Engineer: The target is a carboxypeptidase regulatory-like domain-containing protein from an unclassified Pseudomonas, possibly just one domain of it. Its sequence: MTLSAPVFDPPGYKRDCVYVQGKGTPRTNIAIFQANSGNQLANVFCDENGHFSAILNINAIPGFTSGELTITARSALASDQSNWGPNQTLIVR

The binder is an antibody Fv, starting from this VH and VL: VH: QVQLQQSGAEVKKPGESLKISCEASGYDFTFFYIGWVRQMPGKGLEWMGIILPFFDSKRYSPPFQGQVTITADRSITTAYLEWSSLKASDTAMYYCARNTQITNSLSFGPWGQGTLVTVSS VL: DIQMTQSPDSLAVSLGERATINCESSQTLLLFGGKNNFLAWYQQKPGQPPKLLISWASNRASGVPDRFSGSGSGTSFTLTISSLQAEDVAVYYCQQYFTLPLTFGQGTRLEIK

In silico complex, binder last:
Amino acid sequence: MTLSAPVFDPPGYKRDCVYVQGKGTPRTNIAIFQANSGNQLANVFCDENGHFSAILNINAIPGFTSGELTITARSALASDQSNWGPNQTLIVR
Amino acid sequence: QVQLQQSGAEVKKPGESLKISCEASGYDFTFFYIGWVRQMPGKGLEWMGIILPFFDSKRYSPPFQGQVTITADRSITTAYLEWSSLKASDTAMYYCARNTQITNSLSFGPWGQGTLVTVSS
Amino acid sequence: DIQMTQSPDSLAVSLGERATINCESSQTLLLFGGKNNFLAWYQQKPGQPPKLLISWASNRASGVPDRFSGSGSGTSFTLTISSLQAEDVAVYYCQQYFTLPLTFGQGTRLEIK
């Protein structure tokens, strides 16, 4: 079975956090990173319907407080991982 | 400091309902999971389920799915574990615990002090 | 579901000596392409809730003495107490958080010989 790269829904904001939702391969880990970096922002589970939800750990980005944040994700299992999904740019206020 | 304060010990009869609480303080309640863990007398730890208040999302371990209900009330920063009909086999210590990091670790700390539930005829 | 098996079920160790507790998972806890293992260790003293000792297989939690260390990768993990103290008498649990449901090992009881 081929793992599908995760795709984000349009982003949302609440209080001092950034959250994302999206779709990926059911029952896989969804690893979310700041694009072109090693900064992992979340690791969450995709549910049985292929939906995931995450609150991003903005504090994992050195020196970042606000502005544009580009993220990407991949699905993973112990023995396999997807390609990186499309980039998503967020505006962190 | 981060604290989880659980409700007091309960003595119940089979068939009765029960809702125990875990009041959180010292952190933003909505951003962290609260997990419930059962420990039967003389036995090990069993994960029952988790809730993330931000999304009101909950996941149960299969033996507990349909057997208990996990809820949270964000206005008083409190998580709950509820039985509609207790069985003698529900006699156990019940812990709540917060996960250690926003979104990427389901290791647990801190833990509540525990709520002893005794169900006997 | 990932089964977690600890060994031994119990052990007795003399004060100041090394104690070693093993934990084996039925599946790897290392995500493909990753370097971190999704494993935690807990200490539970009589009448107390569990206390987090180690996360990510080897990262000591805040306030945990240096004599506690975690090692291992994949399916095999070890908790080591380098010089046993009297206050280390407890039951120790490993726990995986690689996948749901979350699962604990059966526990290892540590006593002073």
């Amino acid at each position: 079975m081929t793992l599908s790269a995760p795709v984000f829904d349009p982003p949302g904001y609440k209080r001092d956090c950034v959250y994302v939702q999206g779709k990926g391969t059911p029952r896989t880990n969804i690893a979310i990173f700041q694009a072109n970096s090693g900064n992992q922002l979340a690791n969450v589970f995709c549910d049985e319907n292929g939906h995931f939800s995450a609150i991003l750990n903005i504090n994992a980005i050195p020196g970042f407080t606000s502005g544009e944040l580009t993220i990407t994700a991949r699905s993973a299992l112990a023995s396999d991982q997807s390609n990186w999904g499309p980039n998503q740019t967020l505006i962190v206020r | 400091q981060v604290q989880l304060q659980q409700s007091g010990a309960e003595v119940k009869k089979p068939g009765e309902s029960l809702k125990i609480s875990c009041e959180a303080s010292g952190y933003d309640f909505t951003f962290f999971y609260i997990g419930w863990v059962r420990q039967m007398p003389g036995k090990g730890l069993e994960w029952m389920g988790i809730i993330l208040p931000f999304f009101d999302s909950k996941r149960y371990s299969p033996p507990f799915q349909g057997q208990v209900t996990i809820t949270a009330d964000r206005s008083i920063t409190t998580a709950y574990l509820e039985w509609s009909s207790l069985k003698a086999s529900d006699t156990a210590m019940y812990y709540c615990a917060r996960n250690t990091q926003i979104t990427n670790s389901l290791s647990f700390g801190p833990w509540g002090q525990g709520t002893l539930v005794t169900v006997s005829s | 579901d990932i089964q977690m098996t600890q060994s031994p079920d119990s052990l007795a160790v003399s004060l100041g000596e090394r104690a070693t507790i093993n934990c084996e998972s039925s599946q790897t806890l290392l995500l493909f392409g990753g370097k971190n293992n999704f494993l935690a260790w807990y200490q539970q003293k009589p009448g107390q809730p569990p206390k987090l000792l180690i996360s990510w297989a080897s990262n000591r939690a805040s306030g945990v003495p240096d004599r506690f260390s975690g090692s291992g990768s994949g399916t095999s993990f070890t908790l080591t107490i380098s010089s046993l103290q009297a206050e280390d008498v407890a039951v120790y649990y490993c726990q995986q958080y690689f996948t749901l449901p979350l699962t604990f090992g059966q526990g290892t009881r540590l006593e002073i010989k």

What is the site like?

Analyst: It spans strands bearing C17, Y19, A42, N43, F45 and I55, plus loop residues including R15 and L77 to Q81. The heavy chain mainly covers the strands, while CDR-L1 meets the L77 loop. Binder residues take H: or L:, target residues have no prefix, and numbering is sequential along each chain, not by an antibody scheme. Every structure and binding outcome here is computed, not measured.

Engineer: True or false: with L:F32K, predicted binding falls below that of the starting design.

Analyst: True, it is predicted to bind less well. L:F32, in CDR-L1, makes a backbone hydrogen bond with L77 and lies along A78, S79, D80 and Q81. The lysine candidate cannot be placed reliably, so its contacts are unknown. A flexible, charged chain is probably a poor substitute for a broad ring, even with D80 nearby.

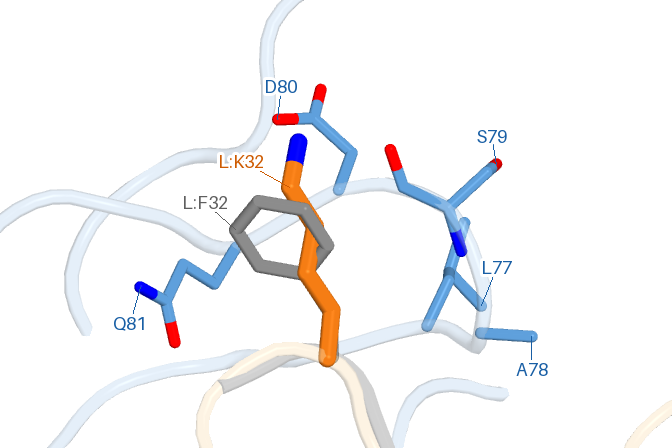
L:F32K, laid onto the earlier pose, beside L77 to Q81, with the old side chain gray, the new one orange and target residues blue. Dashes in these pictures mark polar contacts in a single prediction; some don't hold up in repeat predictions, and the text doesn't count them.

Engineer: True or false: the H:I102R candidate would outperform the working design, our best so far.

Analyst: False, it is expected to underperform. H:I102, in CDR-H3, rests against I55, one hydrocarbon side chain on another. With arginine, no dependable arrangement emerges. I infer that a long, charged group fits this greasy spot badly.

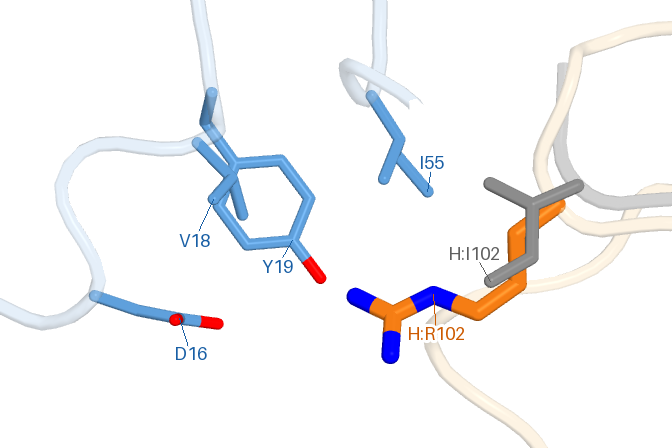
H:I102R with target D16, V18, Y19 and I55.

Engineer: Is H:N104G bad news for binding?

Analyst: Yes, predicted binding suffers. H:N104, also in CDR-H3, sits against A42 and N43, and with glycine the complex becomes uncertain. Removing the side chain may both leave a gap and loosen the loop.

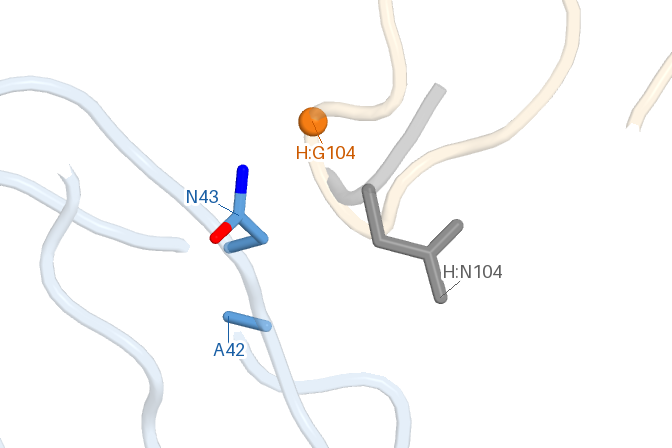
H:N104G with target A42 and N43.

Engineer: Your verdict on H:R59E: a help, a hindrance or neither?

Analyst: Neither, by the prediction. H:R59, in CDR-H2, only grazes F45, and glutamate keeps no consistent contact. Tolerating a charge reversal suggests the position contributes little. The working design is still the starting one.

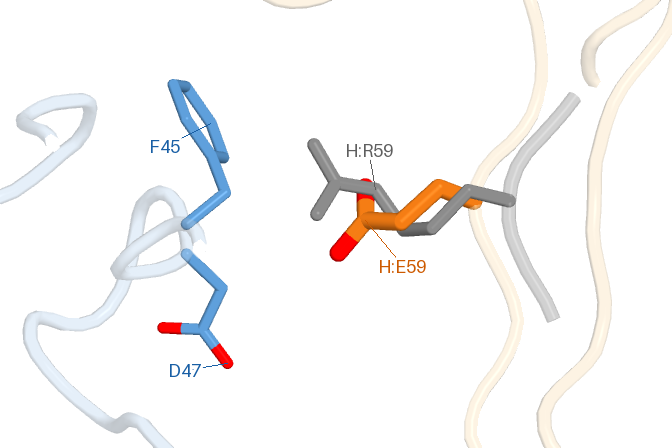
H:R59E with target F45 and D47.

Engineer: Tighter or looser after L:L31H?

Analyst: Looser, as modelled. L:L31, in CDR-L1, nestles among N29, A76 and L77. The histidine candidate has no trustworthy placement. A flat, polar ring plausibly matches the nonpolar A76 and L77 less well than leucine does.

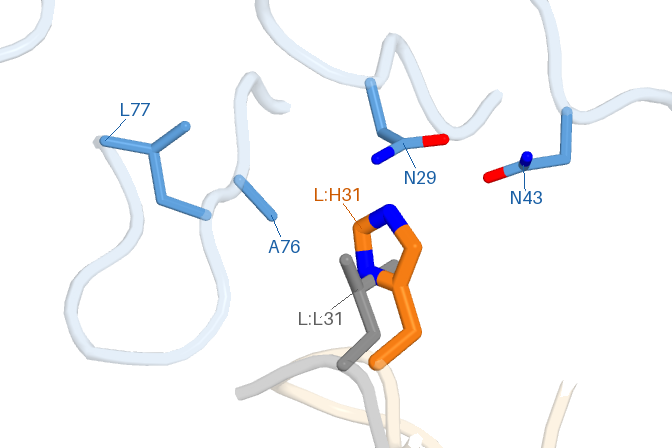
L:L31H, laid onto the earlier pose, with target N29, N43, A76 and L77.

Engineer: True or false: with H:T103W, the binder no longer matches the working design.

Analyst: True, its computed binding is weaker. H:T103, in CDR-H3, touches I55 and hydrogen-bonds to its backbone. Tryptophan leaves the binding geometry unresolved. It removes the hydroxyl and adds considerable bulk, and either could be the trouble so close to the target's backbone.

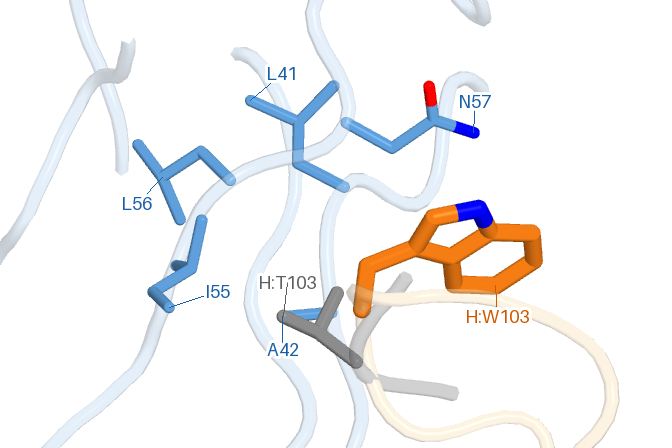
H:T103W with target L41, A42, I55, L56 and N57.

Engineer: True or false: H:F54R would beat the working design.

Analyst: False, it is predicted to fall short. H:F54, in CDR-H2, fits against K14, C17, Y19 and I55. Arginine yields no reliable model of the complex. It likely gives up aromatic packing on a mostly nonpolar patch while bringing positive charge near K14.

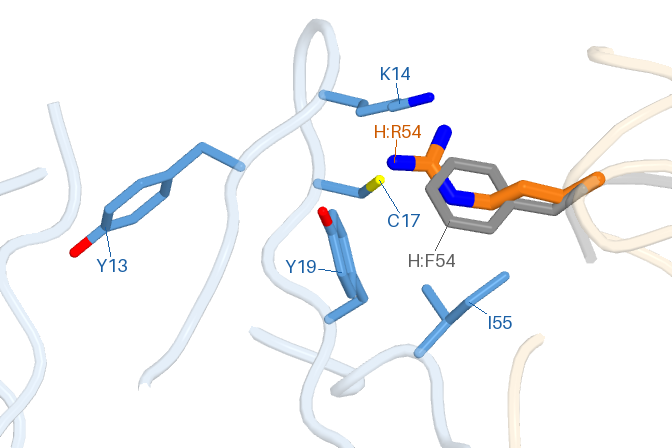
H:F54R, laid onto the earlier pose, with target Y13, K14, C17, Y19 and I55.

Engineer: Straight answer: does H:T103S hurt?

Analyst: No, predicted binding rises. Serine gives up threonine's packing against I55 but keeps the hydrogen bond to its backbone. It also touches A42 and forms a backbone-to-backbone hydrogen bond with N43. Dropping the methyl while keeping the hydroxyl may let CDR-H3 settle better. Although the salt bridge from H:D28 to R15 disappears in this model, the candidate becomes the working design.

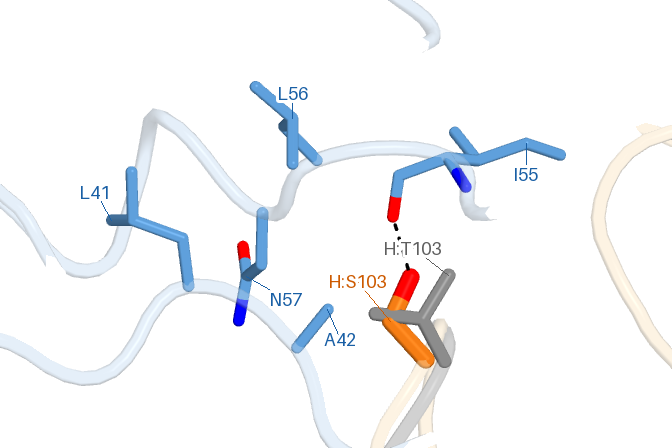
H:T103S with target L41, A42, I55, L56 and N57.

Engineer: How do you judge L:F98I: help, hindrance or neither?

Analyst: A predicted help. In the working design, L:F98 in CDR-L3 leans on A78 and hydrogen-bonds through its backbone to N29. Isoleucine keeps that bond but loses A78, and L:F38 loses touch with N43. These contacts don't explain the gain. The mutation is carried forward alongside H:T103S.

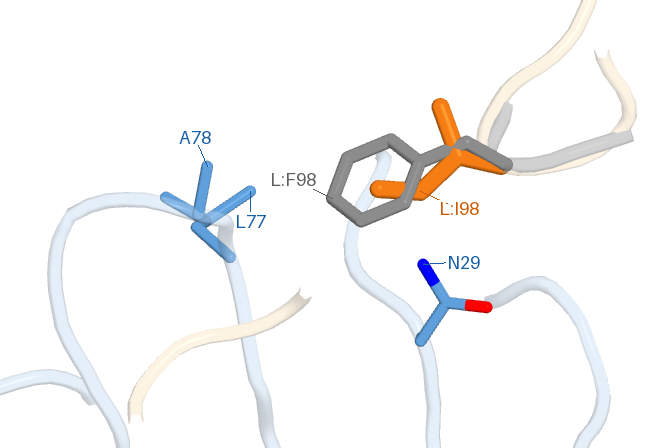
L:F98I with target N29, L77 and A78.

Engineer: Does L:F32N make binding tighter or looser?

Analyst: Looser, in the prediction. Asparagine keeps the backbone bond with L77 and the contacts with S79 and D80, and adds hydrogen bonds to the backbones of A78 and S79. But the ring's contact with Q81 goes. Elsewhere, H:I102 reaches N57 while H:F31 leaves C17. Taken with the lysine result, this suggests the ring's broad surface is worth more here than added polar bonds, which must compete with water.

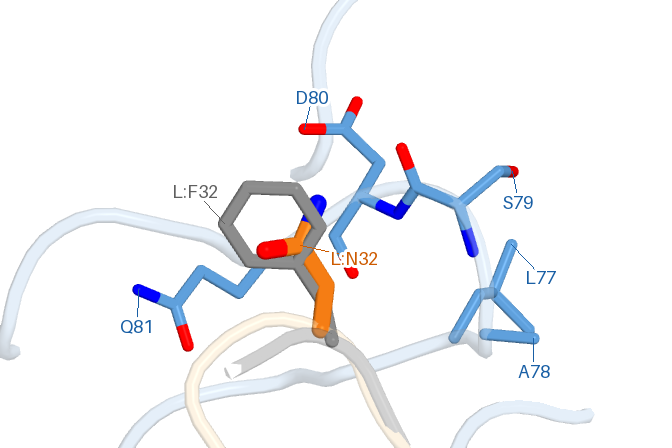
L:F32N with target L77, A78, S79, D80 and Q81.

Engineer: True or false: with H:N104L, the binder no longer holds the target as well as the working design does.

Analyst: False, it is now predicted to bind better. By this stage H:N104 only brushes N43, whereas leucine lies against Q40, A42 and N57. H:I102 gains packing and a backbone hydrogen bond with N57, and L:F38 returns to N43, though H:R59 loses a contact with D47. Given the glycine result, the position seems to reward a side chain that fills the space, and leucine can cover both A42 and the carbon portions of its polar neighbors. It joins the working design.

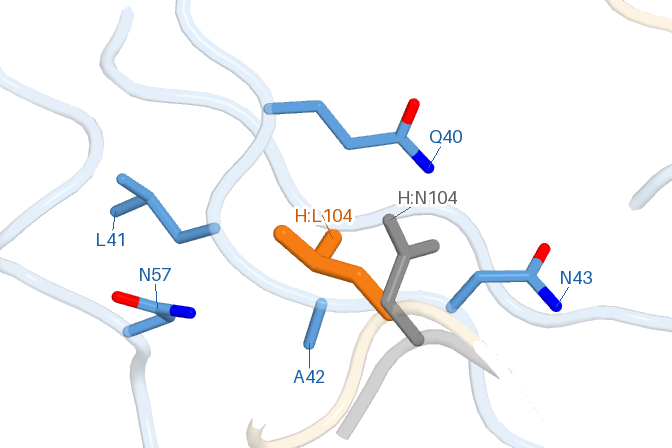
H:N104L with target Q40, L41, A42, N43 and N57.

Engineer: True or false: the L:L30P candidate would come out ahead.

Analyst: False, it is expected to trail. L:L30 makes only a glancing contact with A78, and proline has no lasting one. H:I102 also loses its packing against N57. So little direct contact is at stake that the cause may be indirect: proline restricts the backbone and could disturb how CDR-L1 presents L:L31 and L:F32.

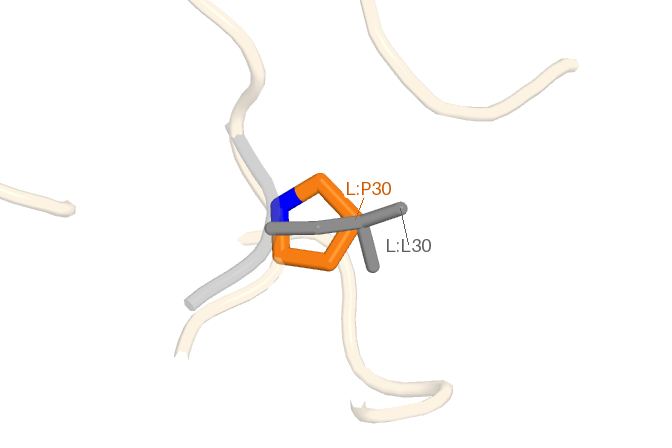
L:L30P, with the old binder laid onto the new pose and no target residue close enough to draw.

Engineer: Is H:F31L bad news?

Analyst: No, the prediction is neutral. H:F31, in CDR-H1, covers C17 and I55. Leucine keeps only I55, while H:L104 picks up L41. A smaller hydrophobic side chain seems adequate here, but with no clear gain the working design keeps phenylalanine.

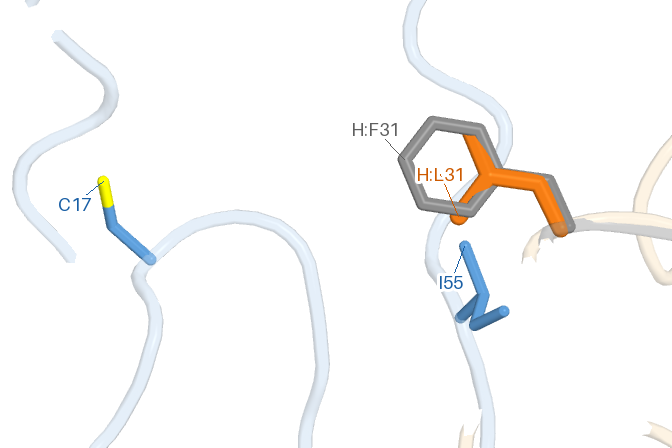
H:F31L with target C17 and I55.

Engineer: What is the verdict on H:T30I: helpful, harmful or neither?

Analyst: Neither, really; computed binding is about the same. H:T30, in CDR-H1, just skims I55, and isoleucine rests against R15 instead. Contact with a flexible, charged loop residue probably buys little, and the mutation is not kept.

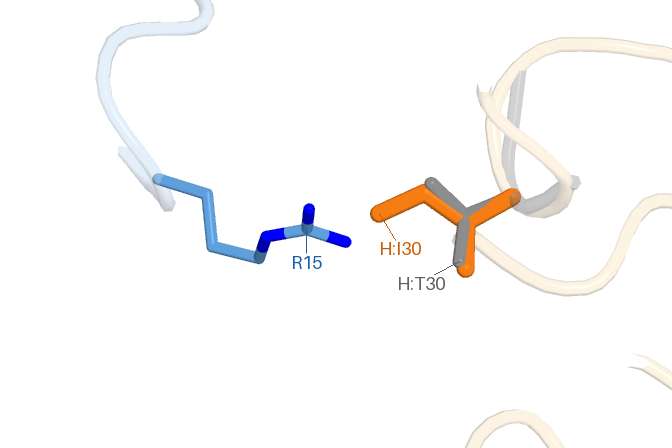
H:T30I with target R15.

Engineer: And H:S103T, tighter or looser?

Analyst: Looser, as predicted for this reversal. Threonine keeps the hydrogen bonds to the N43 and I55 backbones and trades contact with A42 for I55. Meanwhile, H:I102 and H:L104 both lose N57, including the backbone hydrogen bond from H:I102. Since the N43 bond survives, it alone cannot explain serine's advantage. More likely the extra methyl shifts how CDR-H3 sits. Serine stays.

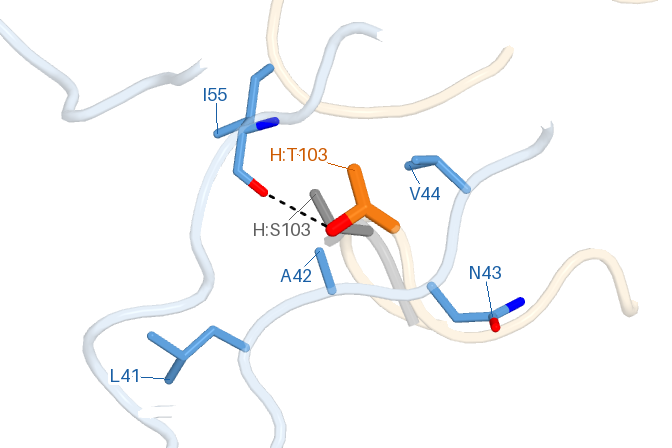
H:S103T with target L41, A42, N43, V44 and I55.

Engineer: Which design is best overall?

Analyst: The one carrying H:T103S, L:F98I and H:N104L. It is predicted to bind far better than the start, with a confidently modelled interface in which the salt bridge from H:D28 to R15 is present again. Its sequence: VH: QVQLQQSGAEVKKPGESLKISCEASGYDFTFFYIGWVRQMPGKGLEWMGIILPFFDSKRYSPPFQGQVTITADRSITTAYLEWSSLKASDTAMYYCARNTQISLSLSFGPWGQGTLVTVSS VL: DIQMTQSPDSLAVSLGERATINCESSQTLLLFGGKNNFLAWYQQKPGQPPKLLISWASNRASGVPDRFSGSGSGTSFTLTISSLQAEDVAVYYCQQYITLPLTFGQGTRLEIK

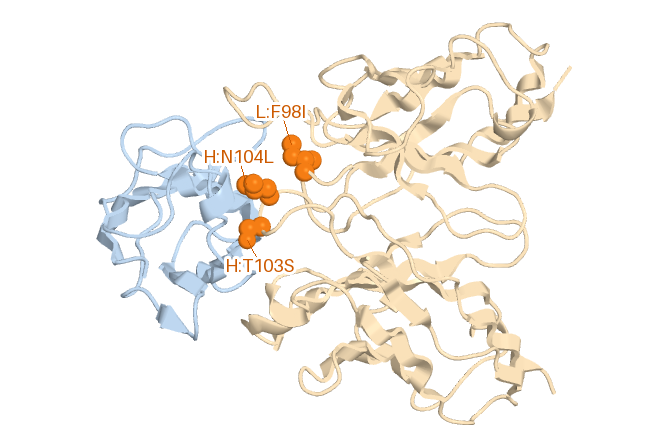
The whole final complex, with the target pale blue, the binder pale orange and side chains that differ from the start as orange spheres.

Engineer: So what does this target want from a binder?

Analyst: The predictions favor hydrophobic cover around C17, Y19 and I55, supplied by H:F54, H:F55, H:I102 and either phenylalanine or leucine at H:31. In CDR-H3, they favor a small hydroxyl side chain at H:103, where serine bonds to the I55 backbone, and leucine at H:104 against Q40, A42 and N57. On the light chain, they favor leucine at L:31 and phenylalanine at L:32 along the L77 loop, with isoleucine over phenylalanine at L:98.

They disfavor arginine at H:54 or H:102, the polar or charged replacements tried at L:31 and L:32, extra bulk at H:103, glycine at H:104 and proline at L:30. The mutations at H:30 and H:59 make little predicted difference. Overall, the models favor well-fitted nonpolar side chains around a few hydrogen bonds to the target's backbone.